Client: The target is a putative restriction endonuclease domain-containing protein from Bacteroidota.

Target sequence: MTSDVKFPLTNQELAAIGKDGLVRLPANWDEYWEVLAAAEYRADFYNNEIIASMSYEGDIHSHLASEFGFLLKSIFTDLKSFRVYNSNRPVYIPACKHLKTGVFNSDGMVISLPTTPYEYQKGMTAETTPILLIEILSETTQSYDWGTKLPCYKEIPSLQQIFFIEQSKPKIFVMEREAPNRWVETTLTQAEEAIVIQGQSIPLQKIYRELYF

Starting minibinder: MLRERLKEKLIELMEKYGKLPPKEVLKKVFEELKEKFKNEPEVLEFQIPPGLVVIIYKNGYFIFNYQPSSKKFGAVLASRDLPIEELTFEAP

Modelled complex:
Amino acid sequence: MTSDVKFPLTNQELAAIGKDGLVRLPANWDEYWEVLAAAEYRADFYNNEIIASMSYEGDIHSHLASEFGFLLKSIFTDLKSFRVYNSNRPVYIPACKHLKTGVFNSDGMVISLPTTPYEYQKGMTAETTPILLIEILSETTQSYDWGTKLPCYKEIPSLQQIFFIEQSKPKIFVMEREAPNRWVETTLTQAEEAIVIQGQSIPLQKIYRELYF
Amino acid sequence: MLRERLKEKLIELMEKYGKLPPKEVLKKVFEELKEKFKNEPEVLEFQIPPGLVVIIYKNGYFIFNYQPSSKKFGAVLASRDLPIEELTFEAP
Repeated sequence: MTSDVKFPLTNQELAAIGKDGLVRLPANWDEYWEVLAAAEYRADFYNNEIIASMSYEGDIHSHLASEFGFLLKSIFTDLKSFRVYNSNRPVYIPACKHLKTGVFNSDGMVISLPTTPYEYQKGMTAETTPILLIEILSETTQSYDWGTKLPCYKEIPSLQQIFFIEQSKPKIFVMEREAPNRWVETTLTQAEEAIVIQGQSIPLQKIYRELYF
Repeated sequence: MLRERLKEKLIELMEKYGKLPPKEVLKKVFEELKEKFKNEPEVLEFQIPPGLVVIIYKNGYFIFNYQPSSKKFGAVLASRDLPIEELTFEAP
């Protein structure tokens, strides 16, 4: 089978192989980067597997992604010190739990500058030192976000804040690094409860404005 | 401190090998860093993915890579208890 597999697979070929919403395929490092270079879909890499989502992005997901992009750029205004990315910027994590390697696409990222990204080949790069990551949770992928991405993200030495954002109701899981080897998780569910980024308090009611559940 | 010793050794190796072709630089740097630090109790793993030299240690990681777009080598020393430190070296 490996000698017959041609990367990248099409969306139709992925759908034929995978279970609902998420496809996992054994792949080496070069095969993963071929997918990133050529495929019409986004894919993650974890422990010698390509992991791709076949889920359609819904209206609320897209709205929250746009809202957070605006929010982060409104907070991280010193462009000499920071850069904000949306879902199109991979992060490379050499050592997740059990020393497994990952490359992931988050729904938002902040890095501090200067940065030294990994470059696979000219123009194909991944960040290595994010300070903040966000994931907008969906039913089809949230067990992967919780079970694989979060433990990997927590291993990034530079990372200070992780937000997992519910799209089915106003709810945000806040993970913050409080010491080199300690993370604190807080769950926000009330409209007046707020995330804090760069000393700025942003309540849930502002984040979820104009959304109806 | 392991991180400072890694940094100092990398600078030394780049003075010695930094004008070689990039793939050869990566190979030489990996070989010498591995030999120098293989018995350090804080070092957990050495990795050599294409275009990379990686050292995983208890408190963070060291990443050294060639960047074709800028024709530079970059190093990241990322530790959980210290500010990130980055180095850049010109390449041929």

Consultant: The structures and outcomes here are computed predictions, not measurements.

Client: Real talk, is Y66W/P68K bad news for binding?

Consultant: Yes, predicted binding suffers. The binder's Pro68 rests against target Glu119, Gln121 and Lys122, whereas lysine only grazes Glu119. Position 66 makes little contact either way, so losing proline's compact fit is the likelier cause.

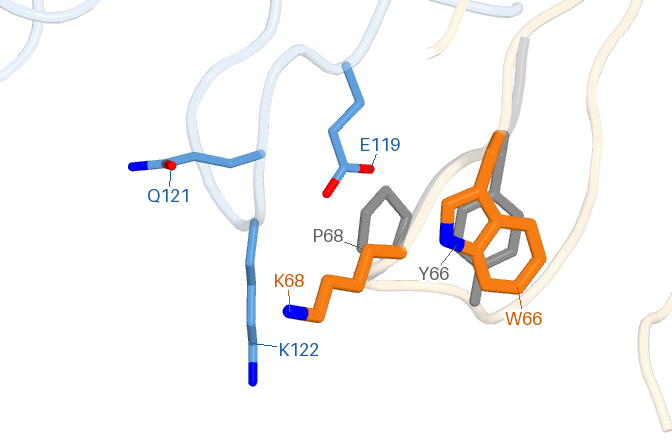
P68K and Y66W near target Glu119, Gln121 and Lys122, with old side chains gray, new ones orange and target residues blue. Each close-up shows one of several predicted models, with close polar atoms joined by dashes; the description keeps to bonds found in a majority of the models.

Client: Is L44K/G51N a gain-of-affinity variant?

Consultant: Yes, predicted affinity improves, making it the best design so far. Binder Gly51 has no steady contact, but asparagine's amide hydrogen-bonds to the backbone of target Glu119 and Tyr120, and neighboring Pro50 gains contact with Tyr120. Lys44 meets target Leu99 as leucine does, so the loop probably explains the gain.

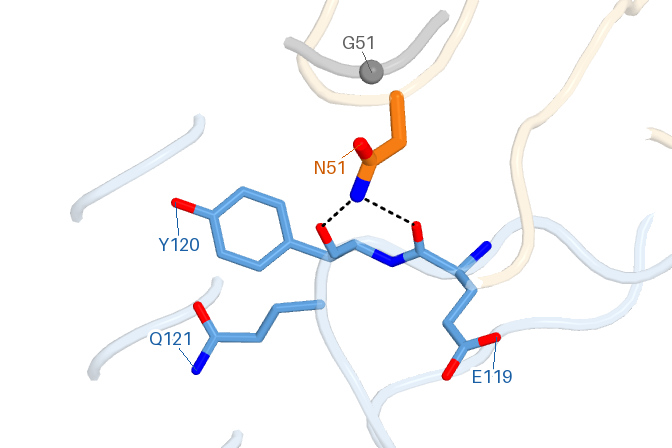
G51N beside target Glu119, Tyr120 and Gln121.

Client: Does I56F/P68R/A78L/R80Y compromise binding relative to the best design so far?

Consultant: Yes, severely, in the prediction. Binder Arg80 forms a salt bridge with target Glu155, which uncharged tyrosine gives up to lie along Arg177 through Pro180. The bulkier Phe56 and Leu78 reach target Pro94 and Thr129, respectively, yet the binder loses other packing. Any of the replacements could contribute.

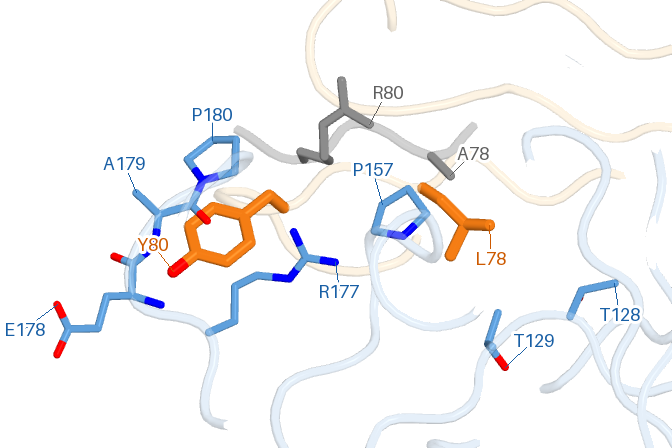
R80Y and A78L near target Thr129, Pro157 and Arg177 through Pro180.

Client: True or false: I56V/R80Y strengthens binding to the target.

Consultant: False; modelled binding gets weaker. Binder Tyr80 hydrogen-bonds to target Glu155's backbone, but that seems a poor substitute for pairing with its charge. The shorter Val56 also keeps target Ala95 while losing Leu99.

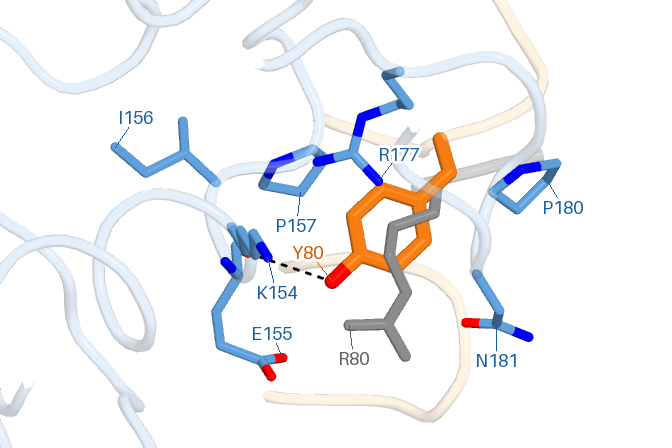
R80Y among target Glu155, Pro157, Arg177 and Pro180.

Client: Is Y57K/Y61E/R80Y/E86F a poorer binder than the best design so far?

Consultant: Yes, it is predicted to be far poorer. The salt bridge goes again. Binder Tyr61 spans target Pro94 and Pro157, nonpolar rings that suit an aromatic partner, while glutamate reaches only Pro157. Phe86 cannot make glutamate's hydrogen bonds to target Thr116, and position 57 makes no steady contact.

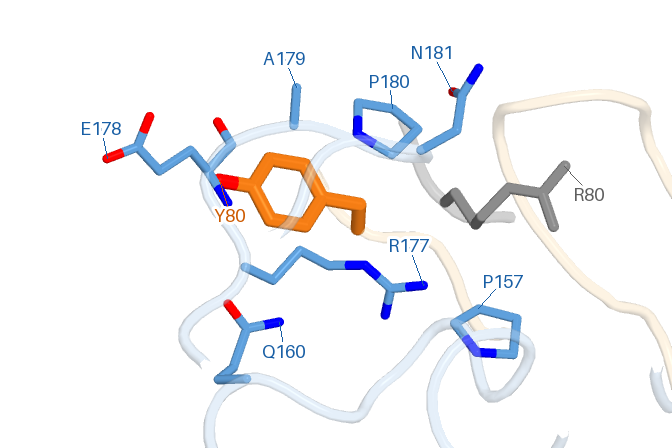
R80Y near target Arg177, Glu178, Ala179 and Pro180.

Client: Does R80D/D81T weaken the interaction between binder and target?

Consultant: Yes, the computed interaction weakens sharply. Binder Asp80 loses the salt bridge and the packing against target Pro157, and Thr81 only brushes Pro180. A short acid probably lacks both the reach and the charge that target Glu155 favors.

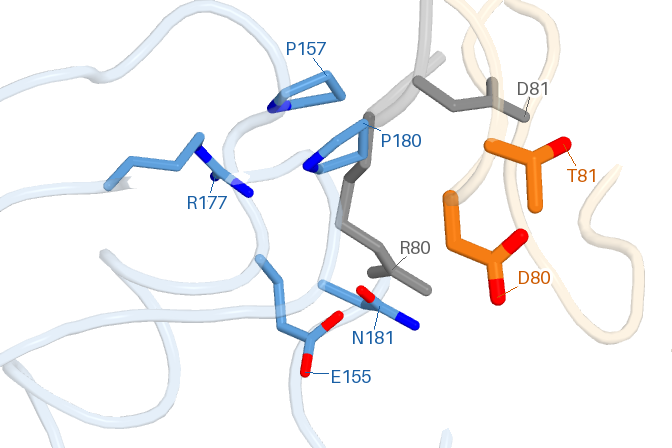
R80D and D81T near target Glu155, Pro157 and Pro180.

Client: Real talk, is Q47A/I56L/Q67R/P68Q bad news for binding?

Consultant: Yes, predicted binding suffers badly. Binder Arg67 lacks glutamine's hydrogen bond to target Pro117's backbone, and Gln68 loosens the packing on Glu119 and Lys122. Ala47 loses an already faint contact, while Leu56 trades target Leu99 for Pro94. No single cause can be separated out.

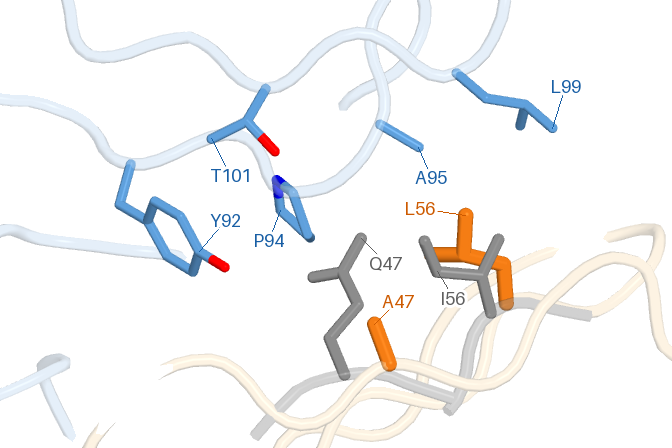
I56L and Q47A near target Tyr92, Pro94, Ala95 and Leu99.

Client: Is P21N/I63M a gain-of-affinity variant?

Consultant: Yes, modelled affinity improves, and it becomes the best design so far. Binder Met63, longer and more flexible than isoleucine, keeps target Pro94 and Thr128 and adds Tyr92. Binder Gln47 and Tyr61 also gain hydrogen bonds to the backbone of target Pro94 and Thr128, respectively. Position 21 has no steady contact, so methionine is the likelier contributor.

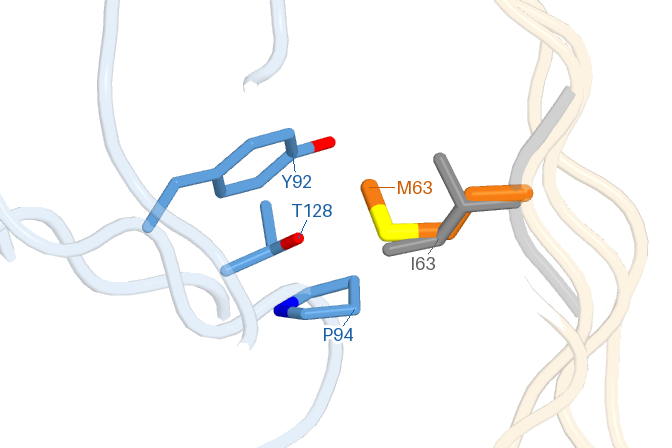
I63M beside target Tyr92, Pro94 and Thr128.

Client: Does M63L/Y66M compromise binding relative to the best design so far?

Consultant: No, it roughly matches it in the prediction, so Met63 and Tyr66 stay. Binder Leu63 retains only target Thr128, and position 66 remains peripheral. The contacts don't explain why the lost packing costs so little, but they caution against crediting Tyr92 alone for the previous gain.

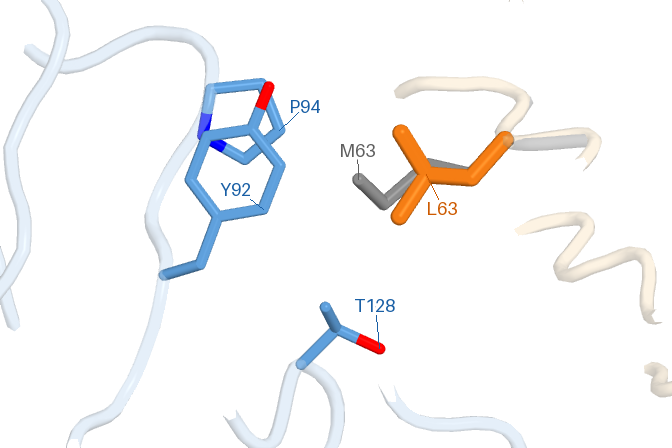
M63L near target Tyr92, Pro94 and Thr128.

Client: True or false: Y61E/S69V strengthens binding to the target.

Consultant: False; predicted binding gets much weaker. Binder Glu61 still touches target Pro94 and Pro157, but puts a charge against them and loses the bond to Thr128. Val69 gives up serine's hydrogen bonds to target Glu119 and Gly123, packing on Lys122 instead. Either change could be costly.

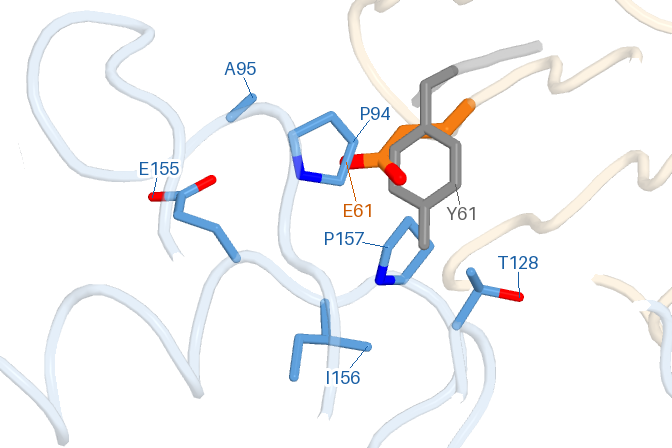
Y61E near target Pro94, Thr128 and Pro157.

Client: Is E45Q/N51Q/L52R/S79D a poorer binder than the best design so far?

Consultant: Yes, far poorer, as modelled. Binder Leu52 nestles against target Tyr92 and Tyr118. Arginine adds a hydrogen bond to Tyr92 and contact with Trp29, but its charge may be unwelcome in this aromatic patch. Gln51 loses the bond to target Tyr120's backbone, while contacts at 45 and 79 are unchanged.

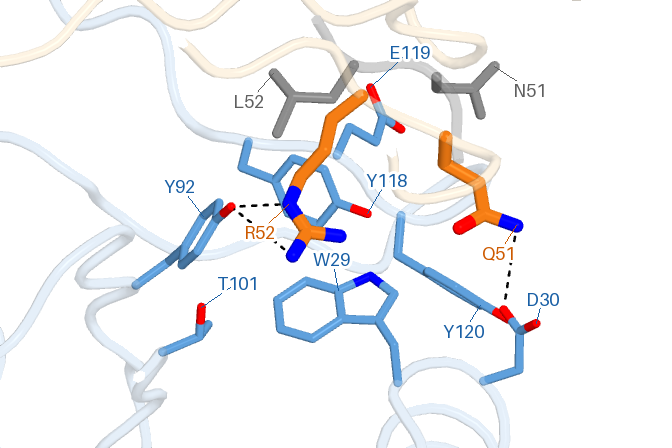
L52R and N51Q near target Trp29, Tyr92, Tyr118 and Tyr120.

Client: Does P49V/N51G weaken the interaction between binder and target?

Consultant: Yes, it is expected to weaken. Binder Val49 keeps target Trp29 and adds Tyr118, but Gly51 loses the hydrogen bond to Tyr120. That supports a role for Asn51, though removing proline may also loosen the loop.

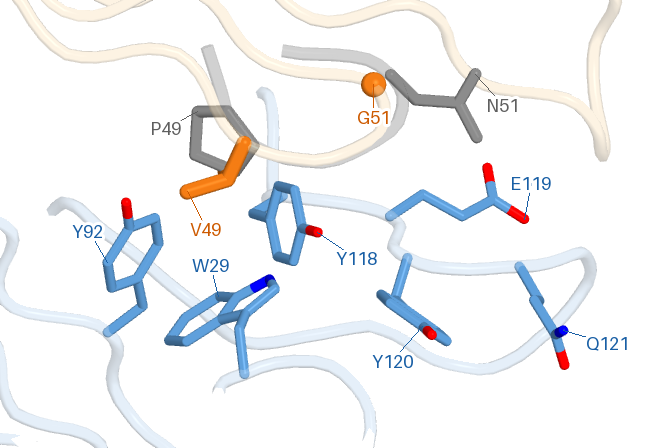
P49V and N51G near target Trp29, Tyr118 and Tyr120.

Client: Real talk, is E4K/V43I/E45D/I84V bad news for binding?

Consultant: No, good news: predicted binding rises, and this is now the best design so far. Binder positions 4 and 43 have no steady contact, Asp45 keeps target Leu99, and Val84 holds Thr129 while losing Ser158. These contacts don't account for the gain.

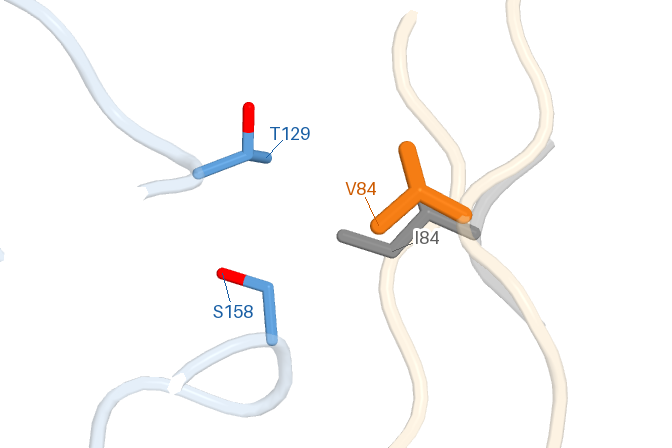
I84V beside target Thr129 and Ser158.

Client: Is Y61F/N65W a gain-of-affinity variant?

Consultant: No, it greatly reduces predicted affinity. Binder Phe61 keeps the ring packing but has no hydroxyl to bond with target Thr128's backbone. Trp65 exchanges asparagine's bond to target Glu119 for one to Pro117 and spreads across Thr116 through Tyr118. Its bulk may unseat the binder, since Gln47 and Asn51 also lose hydrogen bonds.

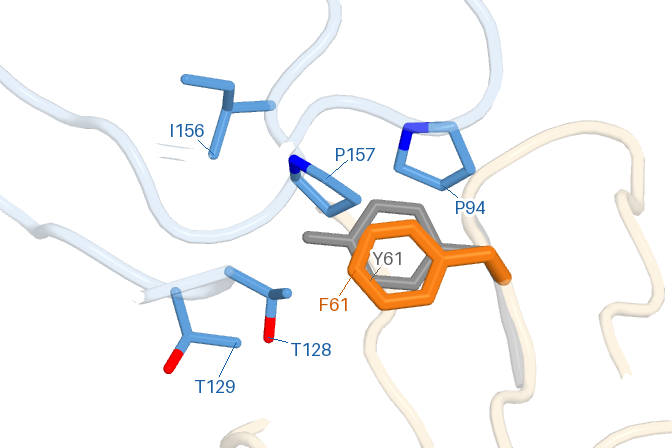
Y61F among target Pro94, Thr128 and Pro157.

Client: Does M63Y/N65A compromise binding relative to the best design so far?

Consultant: No, the prediction is about level, and neither replacement is kept. Binder Tyr63 holds target Pro94 and Thr128 without Tyr92. Ala65 loses the Tyr118 packing and Glu119 bond, but Asn51 picks up a bond to Glu119's backbone, perhaps compensating.

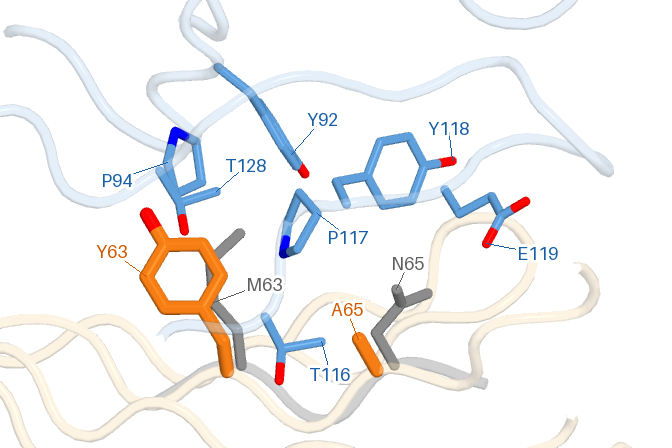
M63Y and N65A near target Pro94, Tyr118, Glu119 and Thr128.

Client: True or false: N65G/S69G strengthens binding to the target.

Consultant: False; computed binding is essentially unchanged, so the design stays as it is. Binder Gly65 makes no steady contact, Gly69 keeps only its backbone bond to target Glu119, and Asn51 again steps in. Both side chains look dispensable, so the earlier losses with Trp65 and Val69 more likely reflect their bulk or the accompanying Tyr61 replacements.

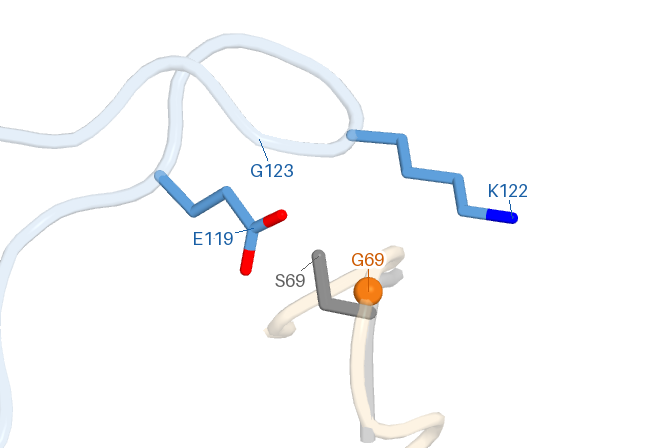
S69G near target Glu119, Lys122 and Gly123.

Client: Is Q47L/P50Q a poorer binder than the best design so far?

Consultant: Yes, it is predicted to be much poorer. Binder Leu47 cannot make glutamine's bond to target Pro94's backbone. Gln50 keeps target Trp29 but loses the Tyr120 packing and the backbone bond to Tyr118. Proline's rigidity may position this loop, though neither replacement is isolated.

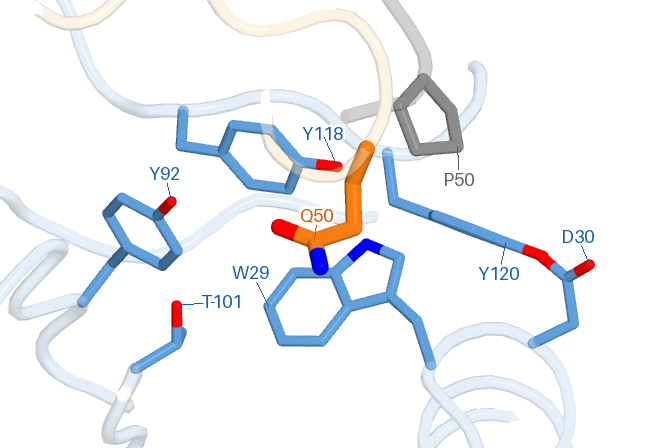
P50Q near target Trp29, Tyr118 and Tyr120.

Client: Which design is best overall?

Consultant: The one combining L44K/G51N, P21N/I63M and E4K/V43I/E45D/I84V. It is predicted to bind far better than the start, with a confidently modelled interface.

Final sequence: MLRKRLKEKLIELMEKYGKLNPKEVLKKVFEELKEKFKNEPEIKDFQIPPNLVVIIYKNGYFMFNYQPSSKKFGAVLASRDLPVEELTFEAP

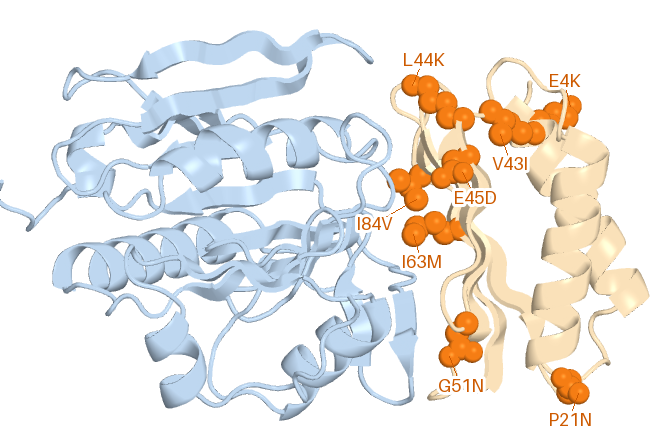
The final complex, with the target pale blue, the binder pale orange and side chains that differ from the start as orange spheres.

Client: What does this target want from a binder?

Consultant: Since replacements come in groups, preferences at single positions are inferences. The predictions favor nonpolar packing edged by hydrogen bonds to the target's backbone. At the target's aromatic patch of Trp29, Tyr92, Tyr118 and Tyr120, that means a rigid Pro50, a short amide in Asn51 and a nonpolar Leu52. Around target Pro94 and Thr128, it means Ile56, Tyr61 with its ring and hydroxyl, and Met63, where leucine or tyrosine also appears tolerated. Binder Arg80 supplies a long, positive partner for target Glu155, and Pro68 fits against Glu119 through Lys122. Gln47, Gln67 and Glu86 are worth keeping for their hydrogen bonds, while positions 65 and 69 can be small.

The predictions argue against charge at binder positions 52 and 61, tyrosine or an acid at 80, tryptophan at 65, and replacing Pro50 or Pro68.